The starting design was a nanobody modelled against a HAD family hydrolase from Euryarchaeota, with its framework face and CDR loops laid across the target's C-terminal helix. Residues are numbered sequentially along each chain, not by an antibody scheme. All structures and binding outcomes described here were computed, not measured.

Target sequence: MRPAIFFDLTHTLLEKVNGQYYLYSDALETLKALRERGYRLGVISNLSEEVTVDEVHSFLEECRIASFIDPHLIVLSSEHPENIKKPDKRIFDRALEKSGLVKAENKAIFVTEEHEHILAARSYGWRAILKRNWGECQPEDGECVLSLTGLLILL

Starting nanobody: QVQLQESGGGLVQAGGSLRLSCAASGTIGSIINMGWYRQAPGKEREFVAAITEGGSPDYADSVKGRFTISRDNAKNTVYLQMNSLKPEDTAVYYCAVGVRHRGTGLAQLYWGQGTQVTVSS

Modelled complex:
């Protein structure tokens, strides 16, 4: 099974400015390059209960990255009746199930700016890479990048 | 401690060529991928190119067809051949190297000090 990389949306692939979402300037080239390296690309996002996978996919089309994201690997908190959110293990287990993986090990990678979610994902056996939007990577961060293109140096 | 030594920058006329080099030493692990970024005055640092351990390259759209990244794994050195240079290529160029640490197994990104490239019209 080819390895999968799951991205958080807000503050990872997207930034919200004045109520609108914009792609980070390096997201498109990063996703394209990772796809060309053979990674499956997905999303794990905490969203309001009313947001559907189809709506997220349509939004990714508007951002011009939908062709790089596997729609079967879009994992939303709103999909579960109980609104299961990161850092709850169950949303990560759903991502594994959708990707056909039994264990994360070296085949499931999570990328987010949220420190709590990084620590949780690692405790569940995932490889997790912290994206810092400010400052420098620290030794205690573990695997860390300052921009999405940094993934092209680490993966 | 990883040390990165960059060279090859300088002043060149538009249409000219330069070759950048970056040698990595002082290993605390194995080198993964290597790459180049650049930062022009008043702009954010931007990705230029990367090359995997196996030699597969990736390029920013603005440099495709003009720049070629390569690496010599025996020397732990990455190169950037820059042809058909334009004034907008003027920037400080930074080497970026991924290293998987022996003790932790974690990959860390290391940066060079930068080398100036100036393309005059």
């Amino acid at each position: 099974m080819r390895p999968a990389i799951f991205f958080d949306l807000t503050h990872t692939l997207l930034e919200k400015v004045n109520g609108q979402y914009y792609l980070y300037s390096d997201a498109l080239e990063t996703l394209k390059a990772l796809r060309e390296r053979g990674y499956r690309l997905g999303v794990i996002s905490n969203l309001s209960e009313e947001v559907t996978v189809d709506e997220v996919h349509s939004f990714l089309e508007e951002c011009r990255i939908a062709s790089f994201i596997d729609p079967h690997l879009i994992v939303l908190s709103s999909e579960h009746p109980e609104n299961i959110k990161k850092p709850d293990k169950r949303i990560f287990d759903r991502a594994l199930e959708k990707s056909g993986l039994v264990k994360a090990e070296n085949k499931a990678i999570f990328v987010t700016e949220e420190h709590e979610h990084i620590l949780a994902a690692r405790s569940y056996g995932w490889r997790a890479i912290l994206k810092r939007n400010w400052g420098e990577c620290q030794p205690e961060d573990g695997e860390c990048v300052l921009s999405l293109t940094g993934l092209l140096i680490l993966l | 401690q990883v040390q990165l030594q960059e060279s090859g920058g300088g002043l060149v006329q538009a249409g000219g060529s330069l070759r950048l080099s970056c040698a990595a030493s002082g290993t605390i692990g194995s080198i993964i991928n290597m790459g180049w970024y650049r930062q022009a005055p008043g702009k954010e640092r931007e990705f230029v190119a990367a090359i995997t351990e196996g030699g597969s390259p990736d390029y920013a759209d603005s440099v495709k067809g003009r720049f070629t990244i390569s690496r010599d794994n025996a020397k732990n050195t990455v190169y950037l051949q820059m042809n058909s240079l334009k004034p907008e290529d003027t920037a400080v160029y930074y080497c970026a190297v991924g290293v998987r640490h022996r003790g932790t197994g974690l990959a860390q990104l290391y940066w060079g000090q930068g080398t100036q490239v100036t393309v005059s019209s």

The binder's Asn33, in CDR1, hydrogen-bonded to the backbone of target Leu152 and Leu155, and framework Tyr37 did the same at Thr149 and Gly150. Binder Phe47 rested on Thr149 and Leu152, while Asn33, Ala96 and Leu109 surrounded target Ile153. On one flank, CDR2 met the helix bearing target Ala33, Glu36 and Arg37; on the other, CDR3 followed the loop at Gly142 and Glu143. Each trial edited the best binder so far, called the parent.

The first trial was N33S/A96L/V97S. Besides Asn33, it replaced two CDR3 residues: Ala96, which lay against target Ile153, and Val97, which grazed it. Predicted binding, given these edits, dropped sharply, and no reliable pose emerged. Serine may be too short to reach the target backbone, and leucine may crowd Ile153, but the effects could not be separated.

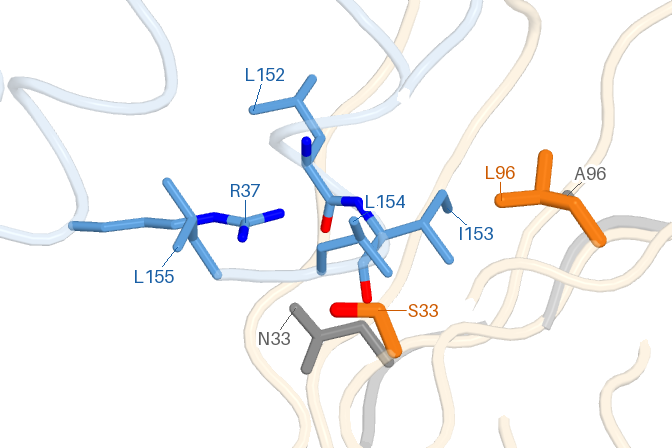
N33S and A96L overlaid on the parent's pose near target Leu152, Ile153 and Leu155, with old side chains gray, new ones orange and target residues blue. Dashes in these pictures mark polar contacts in a single prediction; the description keeps to bonds found in a majority of the models.

In D58Y/L106V, the outgoing Asp58 of CDR2 had touched target Ala33 and formed a salt bridge with Arg37, while lying near the like-charged Glu36. Leu106 of CDR3 had rested on target Glu143. Against the parent, the variant was predicted to bind tighter, and it became the new parent. Tyr58 hydrogen-bonded to the backbone of Glu29 and covered Ala33 and Leu152. Val106 met Gly142, and binder Ala107 lost its backbone bond to Glu143 and its contact with Leu154. Burying nonpolar surface and removing a repulsion plausibly outweighed the lost salt bridge, although neither edit was tested alone.

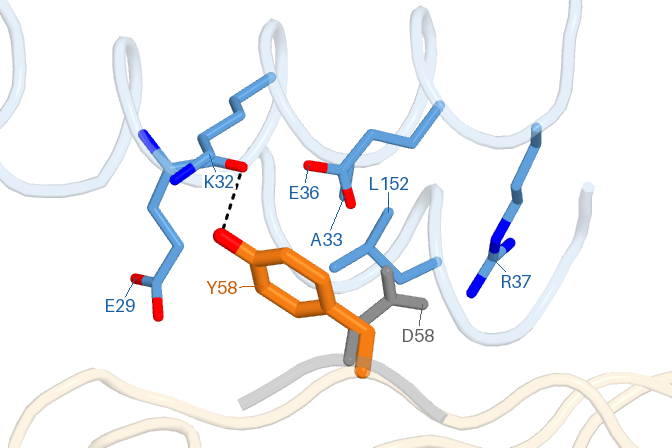
D58Y beside target Glu29, Ala33, Glu36, Arg37 and Leu152.

N33Q/Y59Q/R100D lengthened the amide that bonded to the end of the target helix, replaced CDR2 Tyr59, which had no lasting contact, and reversed the charge of CDR3 Arg100 near target Arg127. Modelled binding went down steeply, leaving no dependable placement. Any relief of repulsion was insufficient, perhaps because glutamine's extra carbon put its amide out of register with the target backbone.

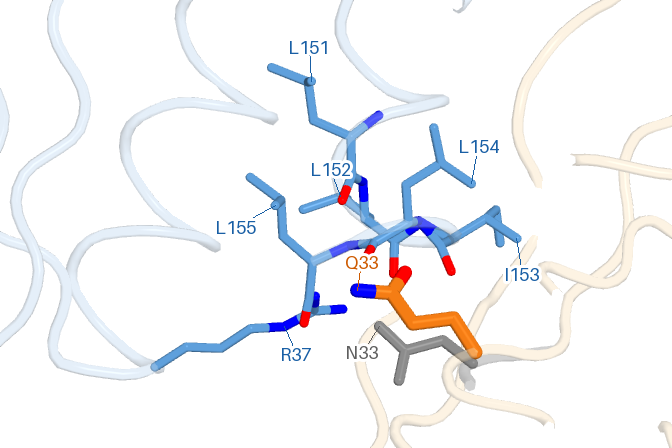
N33Q overlaid on the parent's pose near target Leu152, Ile153 and Leu155.

The next trial, I32L/G98R, altered a CDR1 and a CDR3 residue that each only brushed target Ile153 and Leu154. With these edits, expected binding fell far, and the binder could not be placed with confidence. Arginine may have brought too much bulk and charge to a nonpolar patch, or the loop may have needed glycine's flexibility.

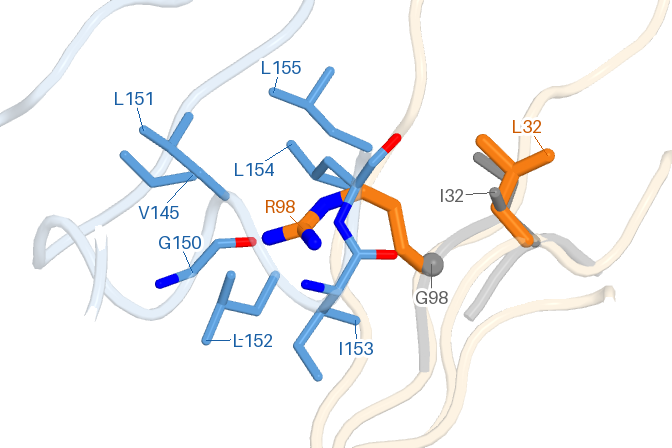
I32L and G98R overlaid on the parent's pose near target Ile153 and Leu154.

A107T/L109I changed CDR3, where Ala107 touched target Glu143 and Leu109 lay over Gly150 and Ile153. Compared with the parent, this variant bound more tightly in the prediction and was carried forward. Both new side chains kept those contacts and also reached Leu154, suggesting that their branching near the backbone filled the space beside the helix better. Elsewhere, binder Asn33 lost its bond to Leu155, and Arg100 no longer lay close to target Arg127.

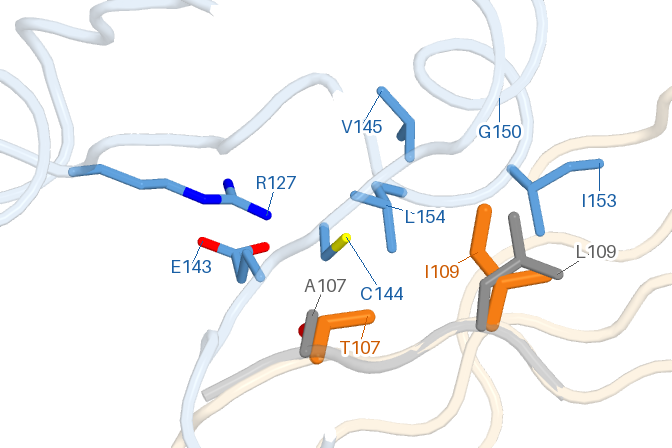
A107T and L109I against target Glu143, Gly150, Ile153 and Leu154.

N33E/T107H/I109V revisited both positions, with Thr107 now on target Glu143 and Leu154 and Ile109 on the helix, and made an acid of Asn33, still bonded to Leu152. Computed binding went down heavily, with no credible pose. Glutamate cannot ordinarily donate a hydrogen bond to a backbone carbonyl, which offers one explanation; a bulkier histidine and shorter valine could also have spoiled the fit.

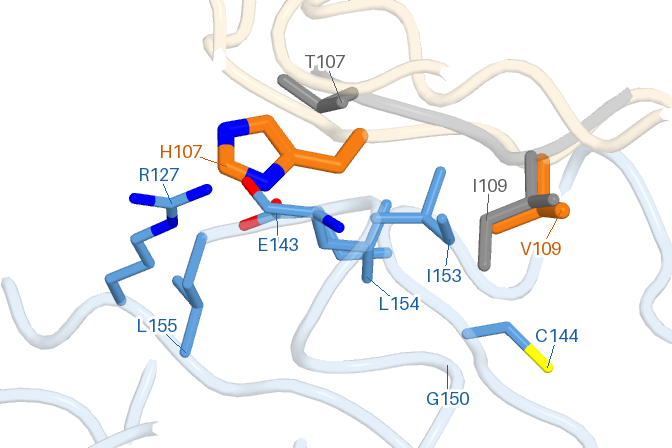
T107H and I109V overlaid on the parent's pose near target Glu143, Ile153 and Leu154.

N33R/Y58R put arginine in place of Asn33, which contacted target Leu152 and Ile153, and Tyr58, which spanned Glu29, Ala33 and Leu152. Predicted affinity dropped greatly, and the model found no settled arrangement. Despite the acidic residues near position 58, long cations probably suited neither site, particularly with target Lys32 and Arg37 nearby.

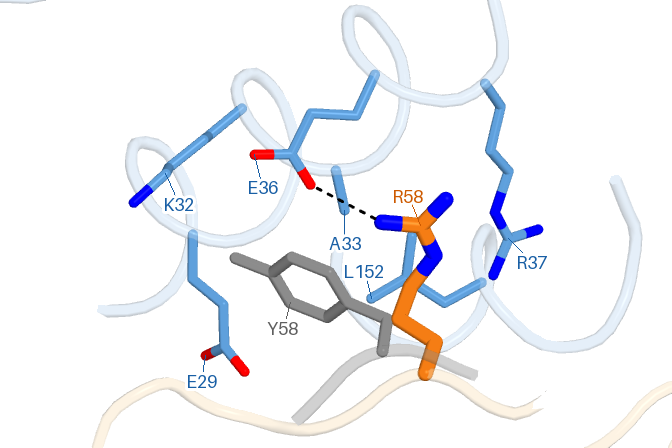
Y58R among target Glu29, Lys32, Ala33, Glu36 and Arg37.

A50G/I109L trimmed CDR2 Ala50, in slight contact with target Arg37, Leu152 and Ile153, and restored leucine where Ile109 covered Gly150, Ile153 and Leu154. The variant was predicted to bind much more weakly than the parent. Leu109 retained only Ile153, Gly50 merely skimmed that residue, and binder Ala96 lost its hold on it. Looser packing around the helix was the likely cost, despite added bonds from Asn33 to the target backbone. Since earlier parents had tolerated Leu109, the glycine may have shared responsibility.

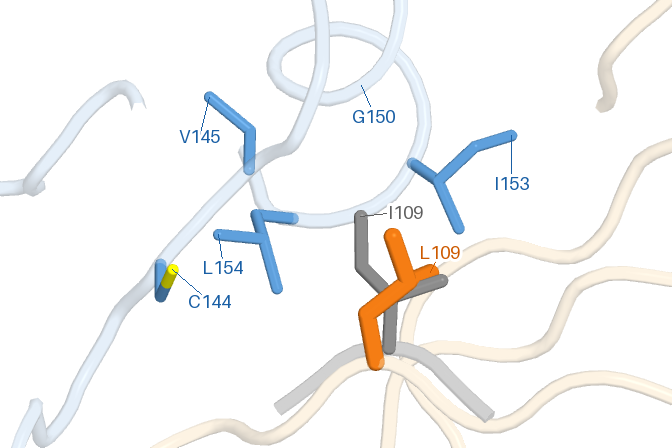
I109L beside target Gly150, Ile153 and Leu154.

G35D/A50S introduced polar groups at CDR1 Gly35 and at Ala50, both at the fringe of target Ile153. Modelled binding went down markedly, and no trustworthy complex formed. Small residues here may leave room for Ile153, and burying a carboxylate beside it would be costly.

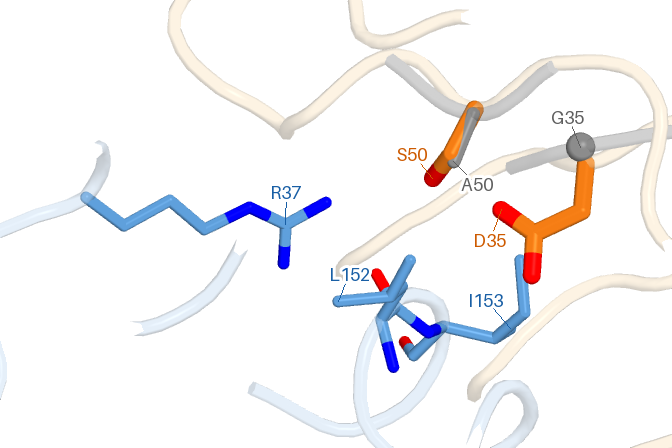
G35D and A50S overlaid on the parent's pose near target Arg37, Leu152 and Ile153.

A50F/Y58R/I109E enlarged the lightly engaged Ala50 and placed charges where Tyr58 and Ile109 lay against the two target helices. Expected binding, given the three edits, fell steeply. Phe50 pressed on target Arg37 and Leu152, Arg58 made no persistent contact, and Glu109 left Gly150 and Ile153, touching Val145 and Leu154 and bonding to the Leu146 backbone. Binder Phe47 and Thr52 lost their packing. The new contacts, including further bonds from Asn33, apparently could not replace the original nonpolar fit.

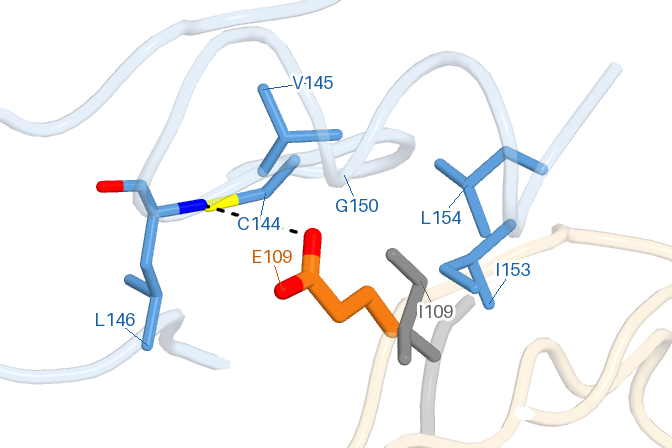
I109E among target Val145, Leu146, Ile153 and Leu154.

N33W/G35E/Y58N replaced Asn33 and Gly35, both beside target Ile153, and removed the Tyr58 ring from Ala33 and Leu152. Relative to the parent, computed binding was far weaker, without a convincing pose. Tryptophan and glutamate could have crowded the helix, while asparagine at 58 would cover less surface than tyrosine.

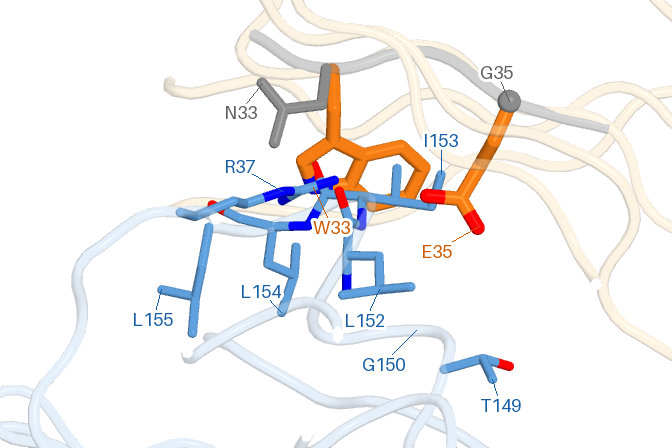
N33W and G35E overlaid on the parent's pose near target Leu152, Ile153 and Leu155.

V99I/Q108Y changed two CDR3 residues: Val99, without a regular target partner, and Gln108, which glanced off target Gln138, Pro139, Gly142 and Leu154. Predicted binding went up, and both edits were retained. Tyr108 lay on Pro139 and Gly142 and hydrogen-bonded to the Pro139 backbone, while binder Asn33 regained its bond to Leu155. A flat ring suits the backbone exposed at a glycine, and since Ile99 stayed off the target, tyrosine was the likelier contributor.

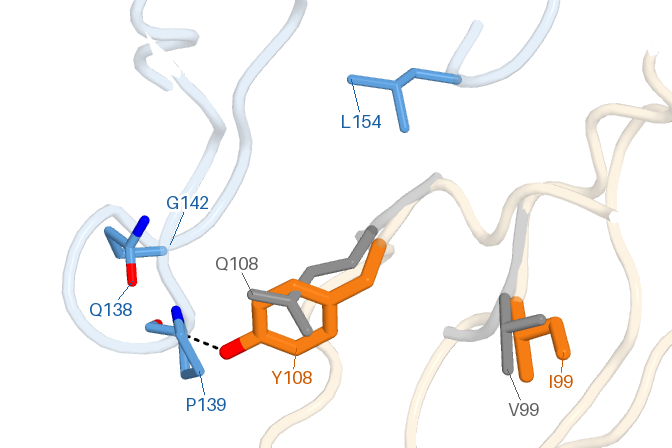
V99I and Q108Y, with target Gln138, Pro139, Gly142 and Leu154.

H101D/G103S/V106L altered His101 and Gly103, CDR3 residues with no sustained target contact, and returned Val106, then on target Gly142 and Glu143, to leucine. Modelled affinity rose, making this variant the parent. Leu106 rested on Glu143, while Asp101 and Ser103 remained unengaged. Binder Thr107 gained a backbone hydrogen bond to Glu143, Asn33 bonded to the Ile153 backbone, and Lys64 no longer approached target Lys32, but Tyr108 lost Pro139. The loop may have settled more favorably, though these mixed changes did not single out a cause.

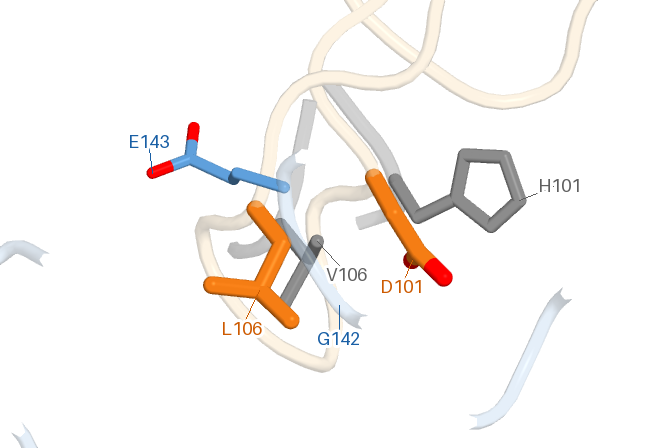
H101D and V106L, with target Gly142 and Glu143.

N33Y/Y108W placed larger aromatics at Asn33, bonded to the backbone of target Leu152 and Ile153, and at Tyr108, lying on Gly142. The variant was expected to bind far less well than the parent, and its position was unresolved. As with the earlier replacements of Asn33, losing a compact hydrogen-bonding amide was a plausible cause, though tryptophan may have contributed.

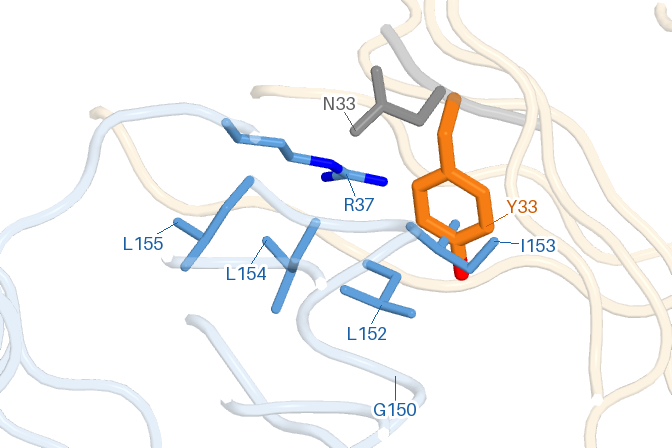
N33Y overlaid on the parent's pose near target Leu152, Ile153 and Leu155.

I32V/T107R shortened Ile32, which just reached target Leu154, and replaced Thr107, which packed on Leu154 and bonded through its backbone to Glu143. Computed binding went down drastically, with no secure pose. Arginine might have paired with Glu143, but its length and the nearby target Arg127 could have made it a poor fit.

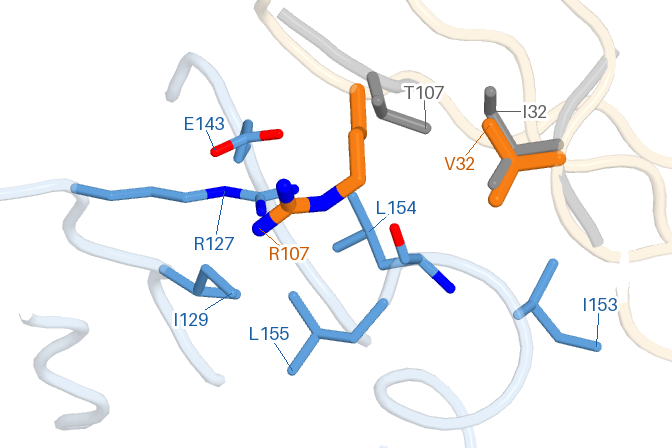
I32V and T107R overlaid on the parent's pose near target Arg127, Glu143 and Leu154.

I32R/R102Y/T107N edited the same two residues beside target Leu154, together with CDR3 Arg102, which had no stable contact. Given these edits, predicted binding dropped. Asn107 preserved threonine's contacts and added a side-chain hydrogen bond to Glu143, while Arg32 and Tyr102 did not engage the target. The contacts did not readily explain the decline; removing the nonpolar Ile32 may have unsettled CDR1.

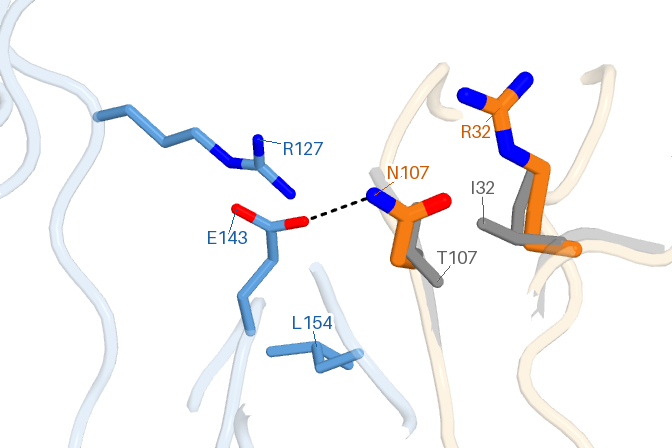
I32R and T107N, with target Arg127, Glu143 and Leu154.

A50G/L106K removed the Ala50 methyl group, marginally in touch with target Arg37, Leu152 and Ile153, and put a cation where Leu106 met Glu143. Against the parent, modelled binding was weaker. Gly50 lost contact, and Lys106 lay on Glu143 without forming a salt bridge, close to target Arg122. Binder Lys64 again neared target Lys32. Repulsion and a small cavity could both have contributed.

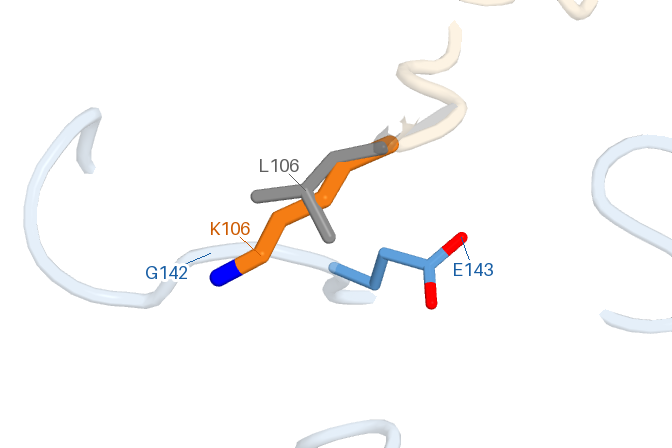
L106K beside target Gly142 and Glu143.

The best design overall was therefore the one produced by H101D/G103S/V106L. It differed from the start by D58Y/V99I/H101D/G103S/A107T/Q108Y/L109I and was predicted to bind far better, with a confidently modelled interface.

Final nanobody: QVQLQESGGGLVQAGGSLRLSCAASGTIGSIINMGWYRQAPGKEREFVAAITEGGSPYYADSVKGRFTISRDNAKNTVYLQMNSLKPEDTAVYYCAVGIRDRSTGLTYIYWGQGTQVTVSS

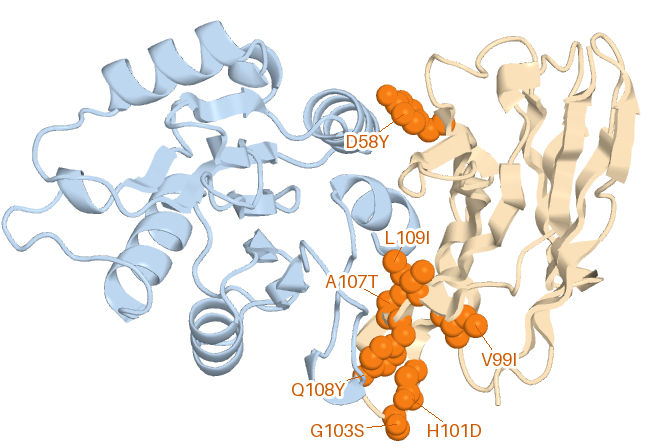
The final complex, with the target pale blue, the binder pale orange and side chains that differ from the start as orange spheres.

The predictions favored a binder that enclosed the target's C-terminal helix, from Thr149 to Leu154, with close nonpolar packing and neutral hydrogen bonds to its backbone. Binder Asn33 supplied such bonds, and every variant replacing it lost its pose, although always alongside other edits. Tyr37, Phe47 and Thr52, the last against target Arg37, held their contacts in the final design but were never varied. The preferred additions were tyrosine at 58 over target Ala33 and Leu152, compact branched residues at 107 and 109 against Leu154, and tyrosine at 108 on Gly142, with leucine at 106 alongside Glu143.

Because edits came in groups, these preferences remain inferences. They favor keeping Ile32 and the small Gly35, Ala50, Ala96 and Gly98 around target Ile153, without shrinking Ala50 further. They argue against charge or extra bulk beside that helix, and against cations at 58, 106 or 107, where the target's acidic residues have basic neighbors.